The target is large ribosomal subunit protein bL27.

Target sequence: MAHKKAGGSSRNGRDSEGRRLGVKKFGGEIVVSGNIILRQRGTKYHPGANVGLGKDHTIFATTPGNVKFHKGFRGRMFVSVVAEA

Starting nanobody, numbered sequentially along the chain: QVQLQESGGGLVQAGGSLRLSCTASGRTSGIYLMGWFRQAPGKEREFVATVSSSVDYTDYADSVKGRFTISRDNAKNTVYLQMNSLKPEDTAVYYCAAMRGGYRDSEPVESYWGQGTQVTVSS

In silico complex, binder last:
């Protein structure tokens, strides 16, 4: 599957011939606005601080900073960006 | 310290509507979720709805989907719960909650709770 910029839902989360799912940035990794942190089919990971959630459930940074994976509400997993001061 | 102030509870007939409000003050930087829980007499506190502080992401308990709507006004650090088509089983104390922190492995996730507001739905 060729890399695509689009977050279109018609390609959903198929792995071998569709869009690649998974974590694209690890915890602690530095990101800038617009960086994709992970792609997922549903909301296995929920948006925390300083990230956006696309219609295809992609989580992306909305501000520069460090990626943090953390457990939050109802024991669900969240992804945040710790903004640099 | 995050302080949460709820308002909007009261008595309403079944089928009616109420709108709850909750305003956060204090160290609101780092809050990533706000939401509502409820507790009926003799029952455990249960999840109702949440909204992300940075995006339009919402989640609802199955028992309230289609009837309740959570929203936020980030400029006022306020979340709202619009409750429509109320039923007697929605009777409970409704608590506002906020989740803060947990960004580093050593940082705990901190939960903050309001004092609660009573909602009573009469049949």
């Amino acid at each position: 599957m060729a890399h695509k910029k689009a977050g279109g839902s018609s390609r959903n989360g198929r792995d071998s011939e569709g869009r690649r799912l998974g974590v694209k940035k690890f915890g602690g990794e530095i990101v800038v606005s617009g960086n994709i942190i992970l792609r997922q089919r549903g909301t296995k990971y929920h948006p925390g601080a300083n990230v956006g959630l696309g219609k295809d459930h992609t989580i992306f940074a909305t501000t520069p900073g460090n990626v943090k994976f953390h457990k939050g509400f109802r024991g669900r997993m969240f992804v945040s960006v710790v903004a640099e001061a | 310290q995050v302080q949460l102030q709820e308002s909007g509870g009261g008595l309403v007939q079944a089928g009616g509507s109420l709108r709850l409000s909750c305003t956060a003050s204090g160290r609101t930087s780092g809050i990533y979720l706000m939401g509502w829980f409820r507790q009926a007499p003799g029952k455990e506190r249960e999840f109702v709805a949440t909204v992300s502080s940075s995006v339009d992401y919402t989640d609802y308990a199955d028992s309230v989907k289609g009837r309740f709507t959570i929203s936020r006004d980030n400029a006022k650090n306020t979340v709202y719960l619009q409750m429509n088509s109320l039923k007697p089983e929605d009777t409970a104390v409704y608590y506002c909650a906020a989740m803060r922190g947990g960004y580093r492995d050593s940082e705990p996730v901190e939960s903050y709770w309001g004092q609660g507001t009573q909602v009573t739905v009469s049949s």

All structures and binding effects here, however plausible, come from computation and have not been measured.

Trial 1. What does L33Y/V55W/V109E, with an edit in each of the nanobody's CDR loops, do to the starting design?

Prediction: It is deleterious. The edits add aromatic bulk to CDR1 and CDR2 and a charge to CDR3, but neither design is placed reliably on the target, so contacts cannot explain the result. The starting design remains the parent, the best so far, on which the next edits are made.

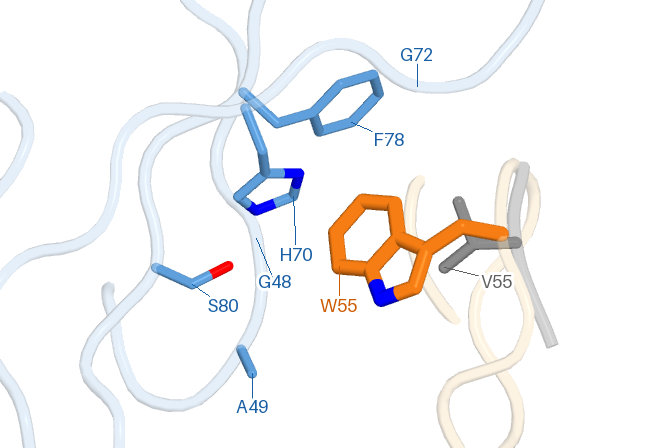
V55W near target H70 and F78, with the parent overlaid on the variant's pose, the old side chain in gray, the new in orange and target residues in blue. Each close-up shows one of several predicted models, with close polar atoms joined by dashes; the text counts only contacts that most of the models share.

Trial 2. How does the parent fare with S52D/Y57L in CDR2 and R104K in CDR3?

Prediction: The set is disfavored by the calculation. It adds an acid, removes an aromatic ring and exchanges one base for another, again without yielding a dependable binding mode.

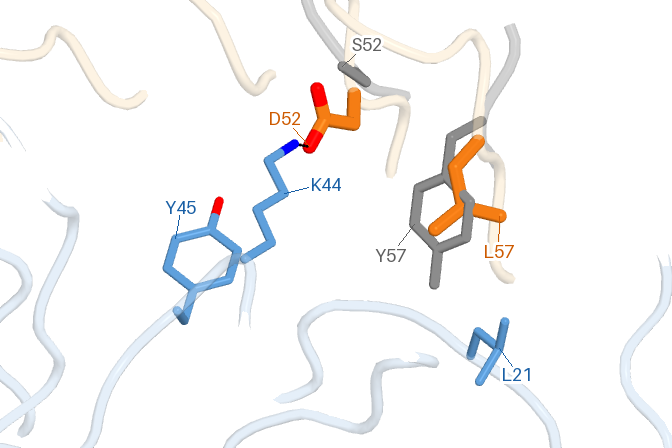
Y57L and S52D near target L21, K44 and Y45, with the parent overlaid on the variant's pose.

Trial 3. What follows from S54G in CDR2 with Y103F/R104D in CDR3?

Prediction: The effect is about neutral. Removing hydroxyls and reversing a charge leaves the binder's position unresolved, and the parent is kept.

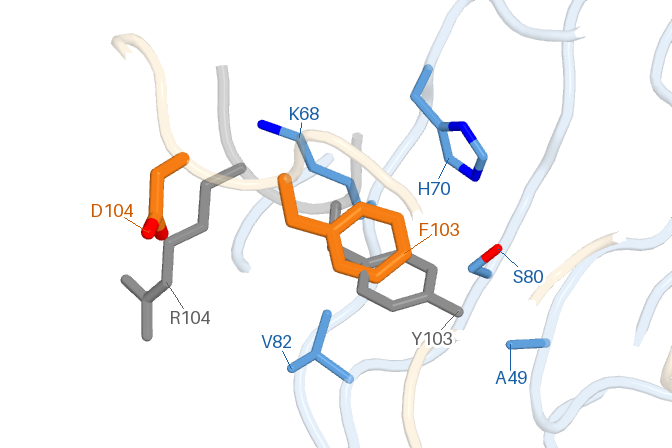
Y103F and R104D near target K68, H70 and V82.

Trial 4. What is the effect of L33I in CDR1 with Y57Q/D59S in CDR2?

Prediction: These edits are deleterious. CDR2 trades a ring and a charge for neutral polar groups, but there is no trustworthy interface from which to read a cause.

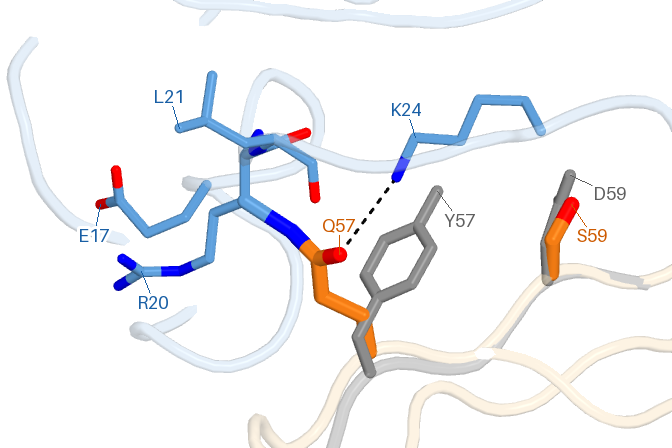
Y57Q and D59S near target E17, R20 and K24, with the parent overlaid on the variant's pose.

Trial 5. How is S52K/D59E in CDR2 with R104K in CDR3 judged?

Prediction: It is disfavored by the calculation. With a new lysine and a longer acid in CDR2, the binder's placement is still too uncertain to say why.

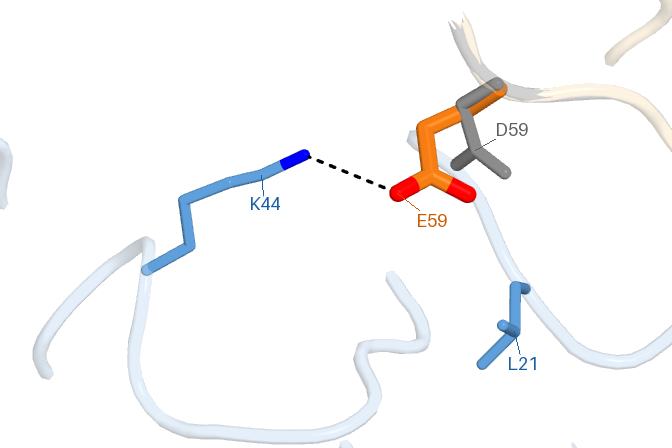
D59E near target L21 and K44, with the parent overlaid on the variant's pose.

Trial 6. What happens with Y32F in CDR1 and M99A/Y103P in CDR3?

Prediction: The combination is strongly beneficial and becomes the parent. A credible pose appears for the first time. Binder F32 nestles among target G48, A49, H70, K71, G72 and F78, while A99 meets target F73 and P103 grazes N66, V82 and E84. Dropping the tyrosine hydroxyl may ease burial of the ring, and proline may stiffen CDR3, but no edit can be credited alone.

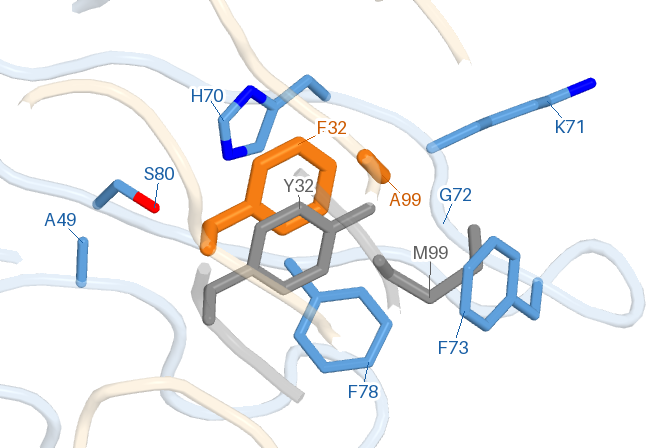
Y32F and M99A near target A49, H70, F73 and F78.

Trial 7. What does F32L/G35S in CDR1 with S52E in CDR2 do to this parent?

Prediction: It is strongly disfavored by the calculation, and the pose becomes unreliable. Besides the ring at 32, the binder gives up S52, which hydrogen-bonds to the backbone of target P47, and G35, which brushes target F73. Larger side chains may not fit so close to the target.

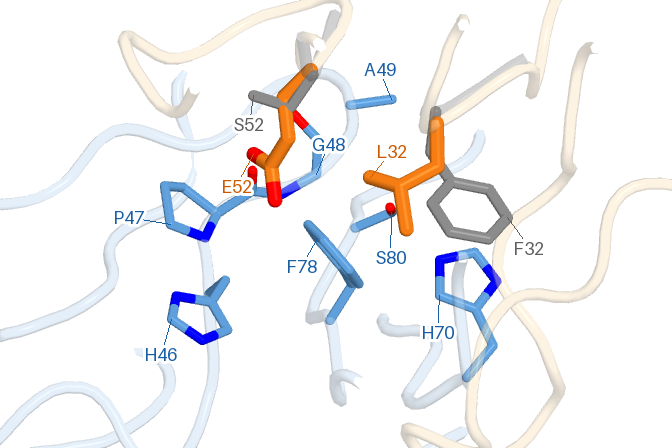
F32L and S52E near target P47, H70 and F78, with the variant overlaid on the parent's pose.

Trial 8. What comes of L33I/S54K/G102E, spread across the CDRs?

Prediction: The effect is strongly deleterious. In the parent, L33 lies against target G72, F73 and F78, S54 hydrogen-bonds to the backbone of target P47 and G48, and the G102 backbone bonds to target K68. Long, charged replacements may disturb these close approaches, though the variant has no reliable pose to show it.

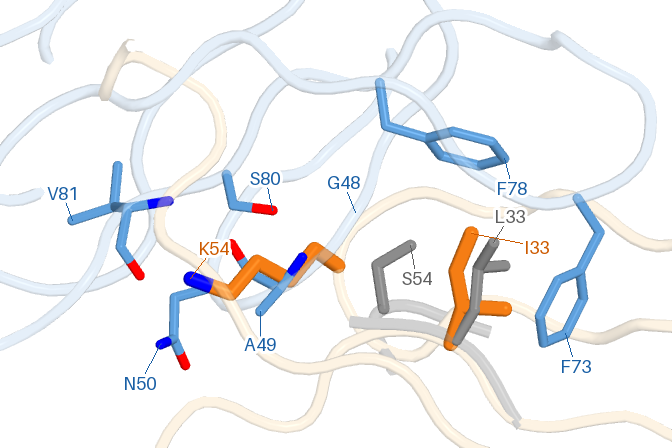
L33I and S54K near target G48, F73 and F78, with the variant overlaid on the parent's pose.

Trial 9. How does F32W in CDR1 with S54P/D56L in CDR2 compare?

Prediction: The calculation strongly disfavors it, and no clear binding mode survives. Tryptophan may overfill the F32 site. Proline cannot donate the hydrogen bonds that serine can to target P47 and G48, and leucine lacks the carboxylate with which D56 bonds to the backbone of target L53.

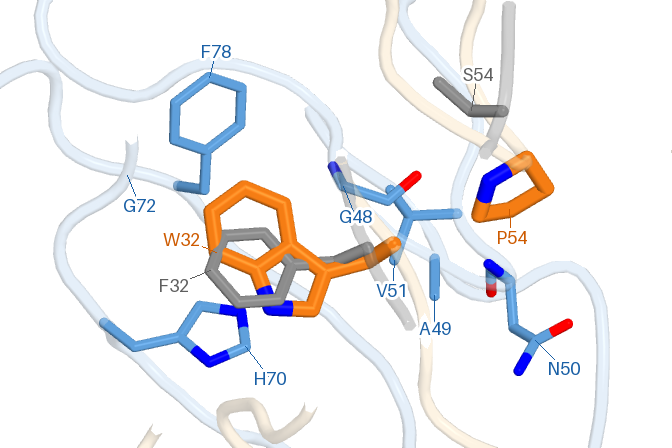
F32W and S54P near target G48, H70 and F78, with the variant overlaid on the parent's pose.

Trial 10. What is expected of F32L/S54D/P103N, with an edit in each CDR?

Prediction: It is roughly neutral, so the parent stays. The binder docks differently: L32 sits against target F69, H70, K71 and M77, D54 forms a salt bridge with target K71, and N103 skims target K68. The new charge pair may offset the lost backbone bonds of S54, but the result says little about leucine in the parent's pose.

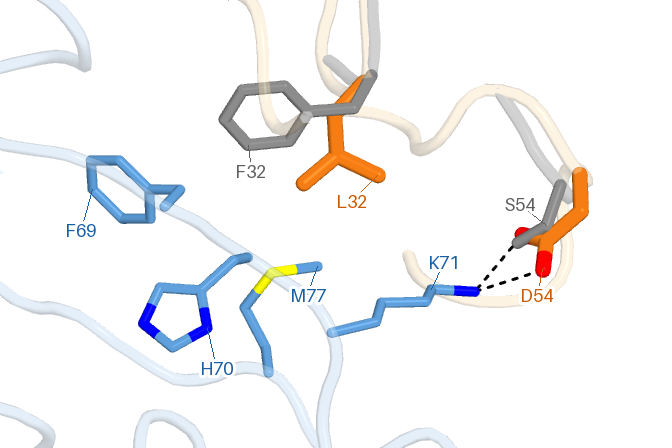
F32L and S54D near target F69, K71 and M77, with the parent overlaid on the variant's pose.

Trial 11. What does A99L/G101V/D105P, all in CDR3, do?

Prediction: The set is favored by the calculation and becomes the parent. Binder L99 reaches target G72 as well as F73, and V101 rests on target A49, where glycine only grazed K68, H70 and V82. D105 lay against target G27, whereas P105 meets N66 and V82 and makes a backbone hydrogen bond to K68. The pose shifts, bringing binder V55 onto target P47 and moving F32 off K71 and G72. Added nonpolar contact and a stiffer loop probably outweigh the losses.

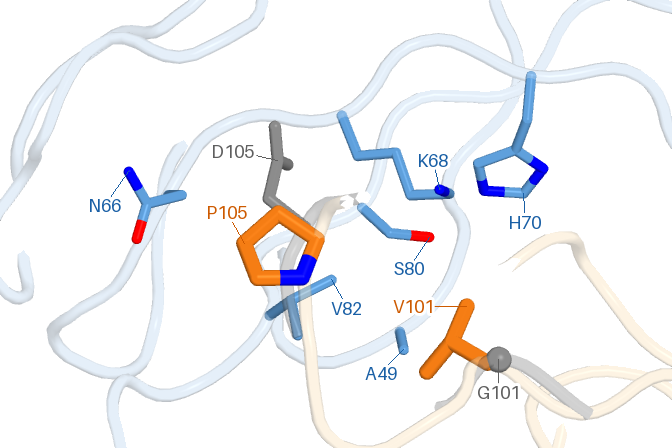
D105P and G101V near target A49, N66, K68 and V82, with the parent overlaid on the variant's pose.

Trial 12. How does this parent respond to F32Q/S54D/L99F, with an edit in each CDR?

Prediction: The edits are strongly deleterious and leave the pose undefined. Glutamine puts a polar amide where F32 meets target A49, H70 and F78, and phenylalanine may crowd the L99 site at target G72 and F73. S54 now only brushes target G48 and V51, although a charge there could still be costly.

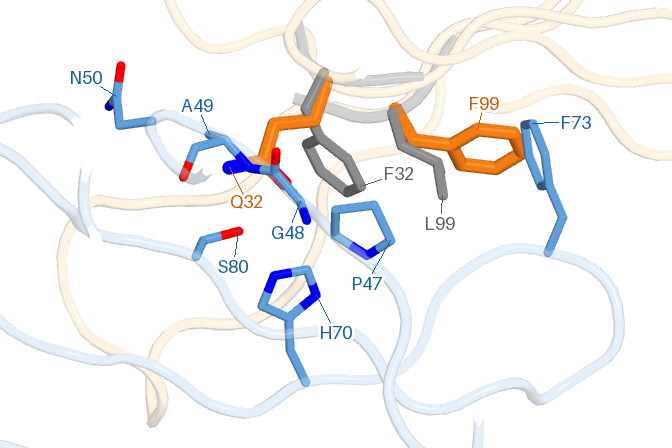
F32Q and L99F near target A49, H70 and F73, with the variant overlaid on the parent's pose.

Trial 13. What about D59I in CDR2 with V101F/E107F in CDR3?

Prediction: This is strongly disfavored by the calculation. Binder I59 touches target H46 and R76 but cannot keep the salt bridges of D59 to R74 and R76. F101 leaves target A49 for K68, H70, S80 and V82, and F107 retains the backbone bond to K68 while also touching V82. Binder F32 and Y57 both lose target F78. The new nonpolar contacts apparently fail to repay these losses.

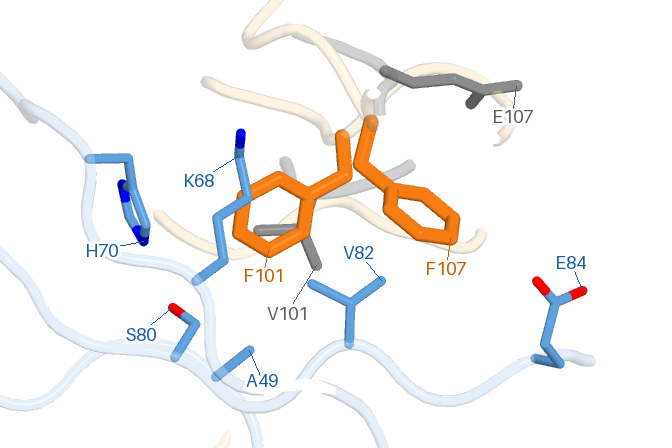
V101F and E107F near target K68, H70 and V82.

Trial 14. What results from F32L/Y57D/P105H, again with an edit in each CDR?

Prediction: The effect is strongly deleterious, with no dependable pose. The binder loses the rings of F32 and Y57, which both contact target F78, and the proline lying on target N66 and V82. Any of these losses could contribute.

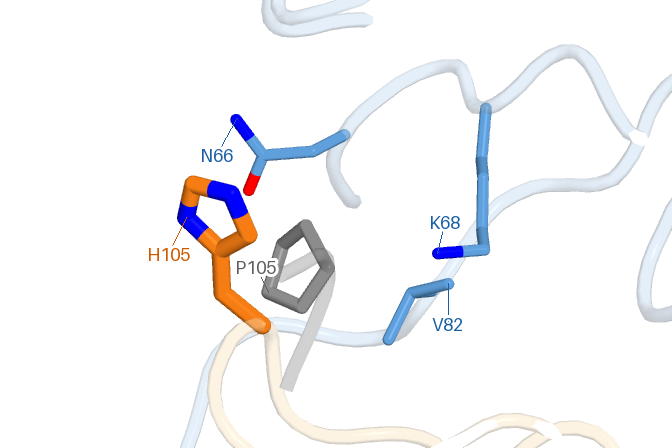
P105H near target N66, K68 and V82, with the variant overlaid on the parent's pose.

Trial 15. How does L99F/G102N/P105L, within CDR3, fare?

Prediction: The calculation strongly disfavors it. Although larger, F99 only grazes target F73, N102 finds no lasting partner, and L105 merely brushes target K68, without the backbone bond. Binder A97 also loses target F73, and Y60 its bond to R74. Despite some gains elsewhere, the loop seems to sit less snugly.

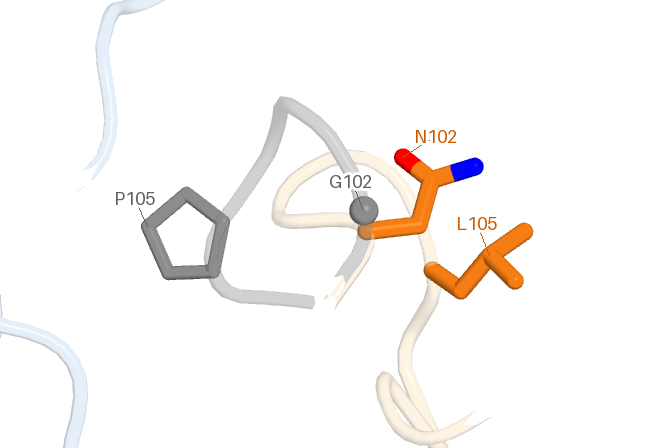
P105L and G102N, with the parent overlaid on the variant's pose and no target residue close enough to draw.

Trial 16. What is the effect of D59W in CDR2 with L99H/S106Y in CDR3?

Prediction: It is strongly deleterious. Binder W59 makes glancing contact with target H46, R76 and F78 in place of the salt bridges, H99 has no steady contact, and Y106, like serine, just skims target K68. As the pose shifts, framework F37 leaves target F73. Weaker charge pairing and a poorer cover for F73 are likely causes.

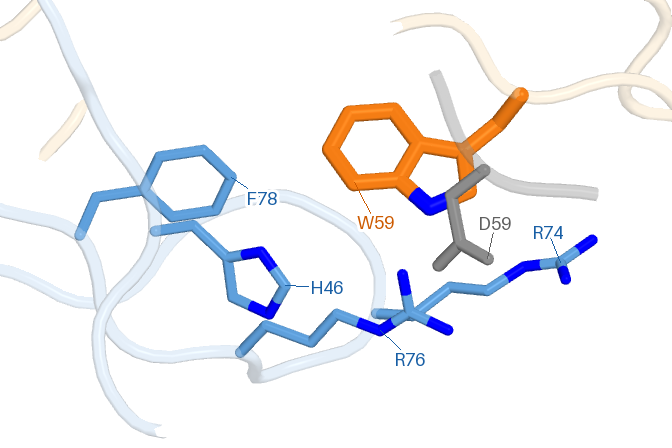
D59W near target H46, R74, R76 and F78.

Trial 17. What happens with G35R/Y57D/E107Y, in CDR1, CDR2 and CDR3 respectively?

Prediction: The set is strongly disfavored by the calculation. Binder D57 keeps a hydrogen bond to target H46 but no longer reaches F78, which suggests the tyrosine ring matters. R35 still only grazes target F73, and Y107 keeps the backbone bond to K68. Binder V55, Y60 and A97 also lose contacts, so the cost may be spread widely.

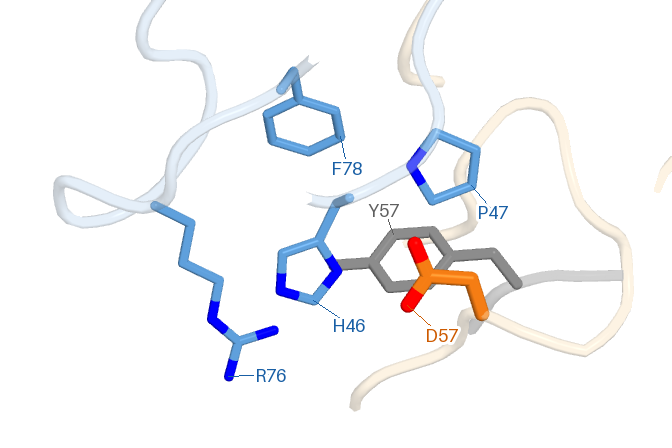
Y57D near target H46, P47 and F78.

Trial 18. What does L33A in CDR1 with L99K/V101M in CDR3 do?

Prediction: The edits are strongly deleterious. The shorter A33 keeps target F73 but loses F78, and M101 trades target A49 for K68, S80 and V82. K99 still lies against target G72 and F73, but its charge may be unwelcome on that nonpolar patch.

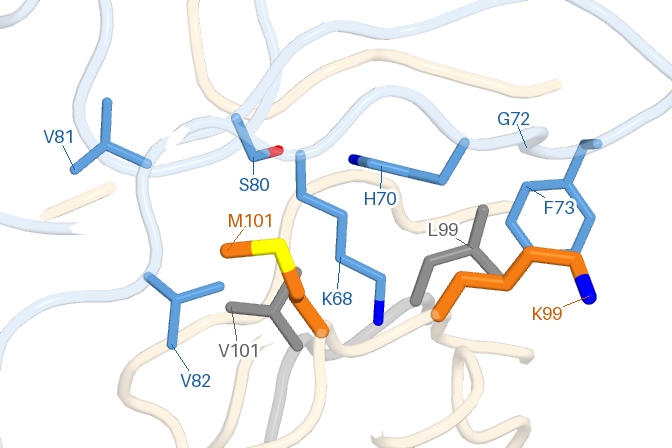
V101M and L99K near target K68, G72, F73 and V82.

Trial 19. How is F32H/M34F in CDR1 with P103M in CDR3 judged?

Prediction: It is strongly disfavored by the calculation. The contacts do not explain this: H32 touches the same target residues as F32, F34 still brushes target F73, and M103 still brushes V82 and A83. A more polar ring, crowding within the nanobody or a looser CDR3 could be responsible.

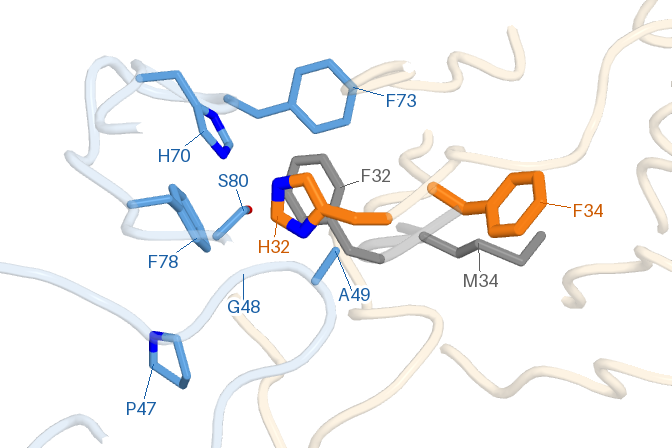
F32H and M34F near target A49, H70, F73 and F78.

The best design comes from trial 11 and carries Y32F/M99L/G101V/Y103P/D105P. It is predicted to be far better than the start, with moderate confidence in its interface.

Final sequence: QVQLQESGGGLVQAGGSLRLSCTASGRTSGIFLMGWFRQAPGKEREFVATVSSSVDYTDYADSVKGRFTISRDNAKNTVYLQMNSLKPEDTAVYYCAALRVGPRPSEPVESYWGQGTQVTVSS

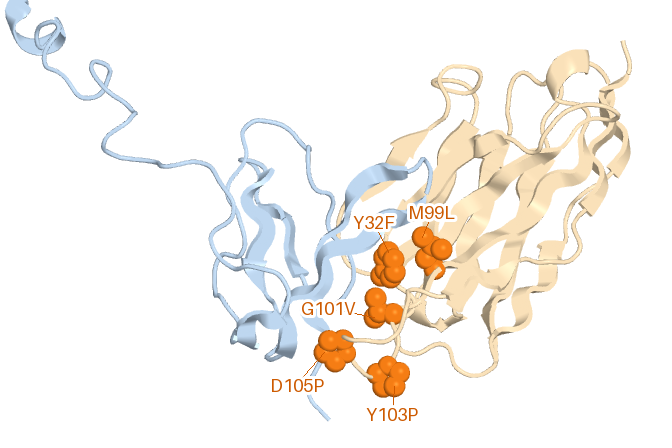
The final complex, with the target in pale blue, the binder in pale orange and side chains that differ from the start as orange spheres.

Because edits always came in groups, preferences at single positions are inferences. The predictions favor a nonpolar cover for target F73 and F78. Binder L33, F37, T50, A97 and L99 surround F73, while F32, L33 and Y57 meet F78. Phenylalanine suits binder position 32, and moderate aliphatic side chains suit 99 and 101, with V109 adding contact to target H70.

Around this center, the predictions favor an acid at binder 59 to pair with target R74 and R76, tyrosine at 57 to bond to target H46, and valine at 55 against target P47. Prolines at 103 and 105 may hold CDR3 in shape. The backbones of binder 105 and 107 bond to target K68, and that of Y60 to R74.

In this pose, the things to avoid are polar or oversized replacements at binder 32 and 99, extra bulk at 101, shortening L33, and giving up Y57, D59 or either proline.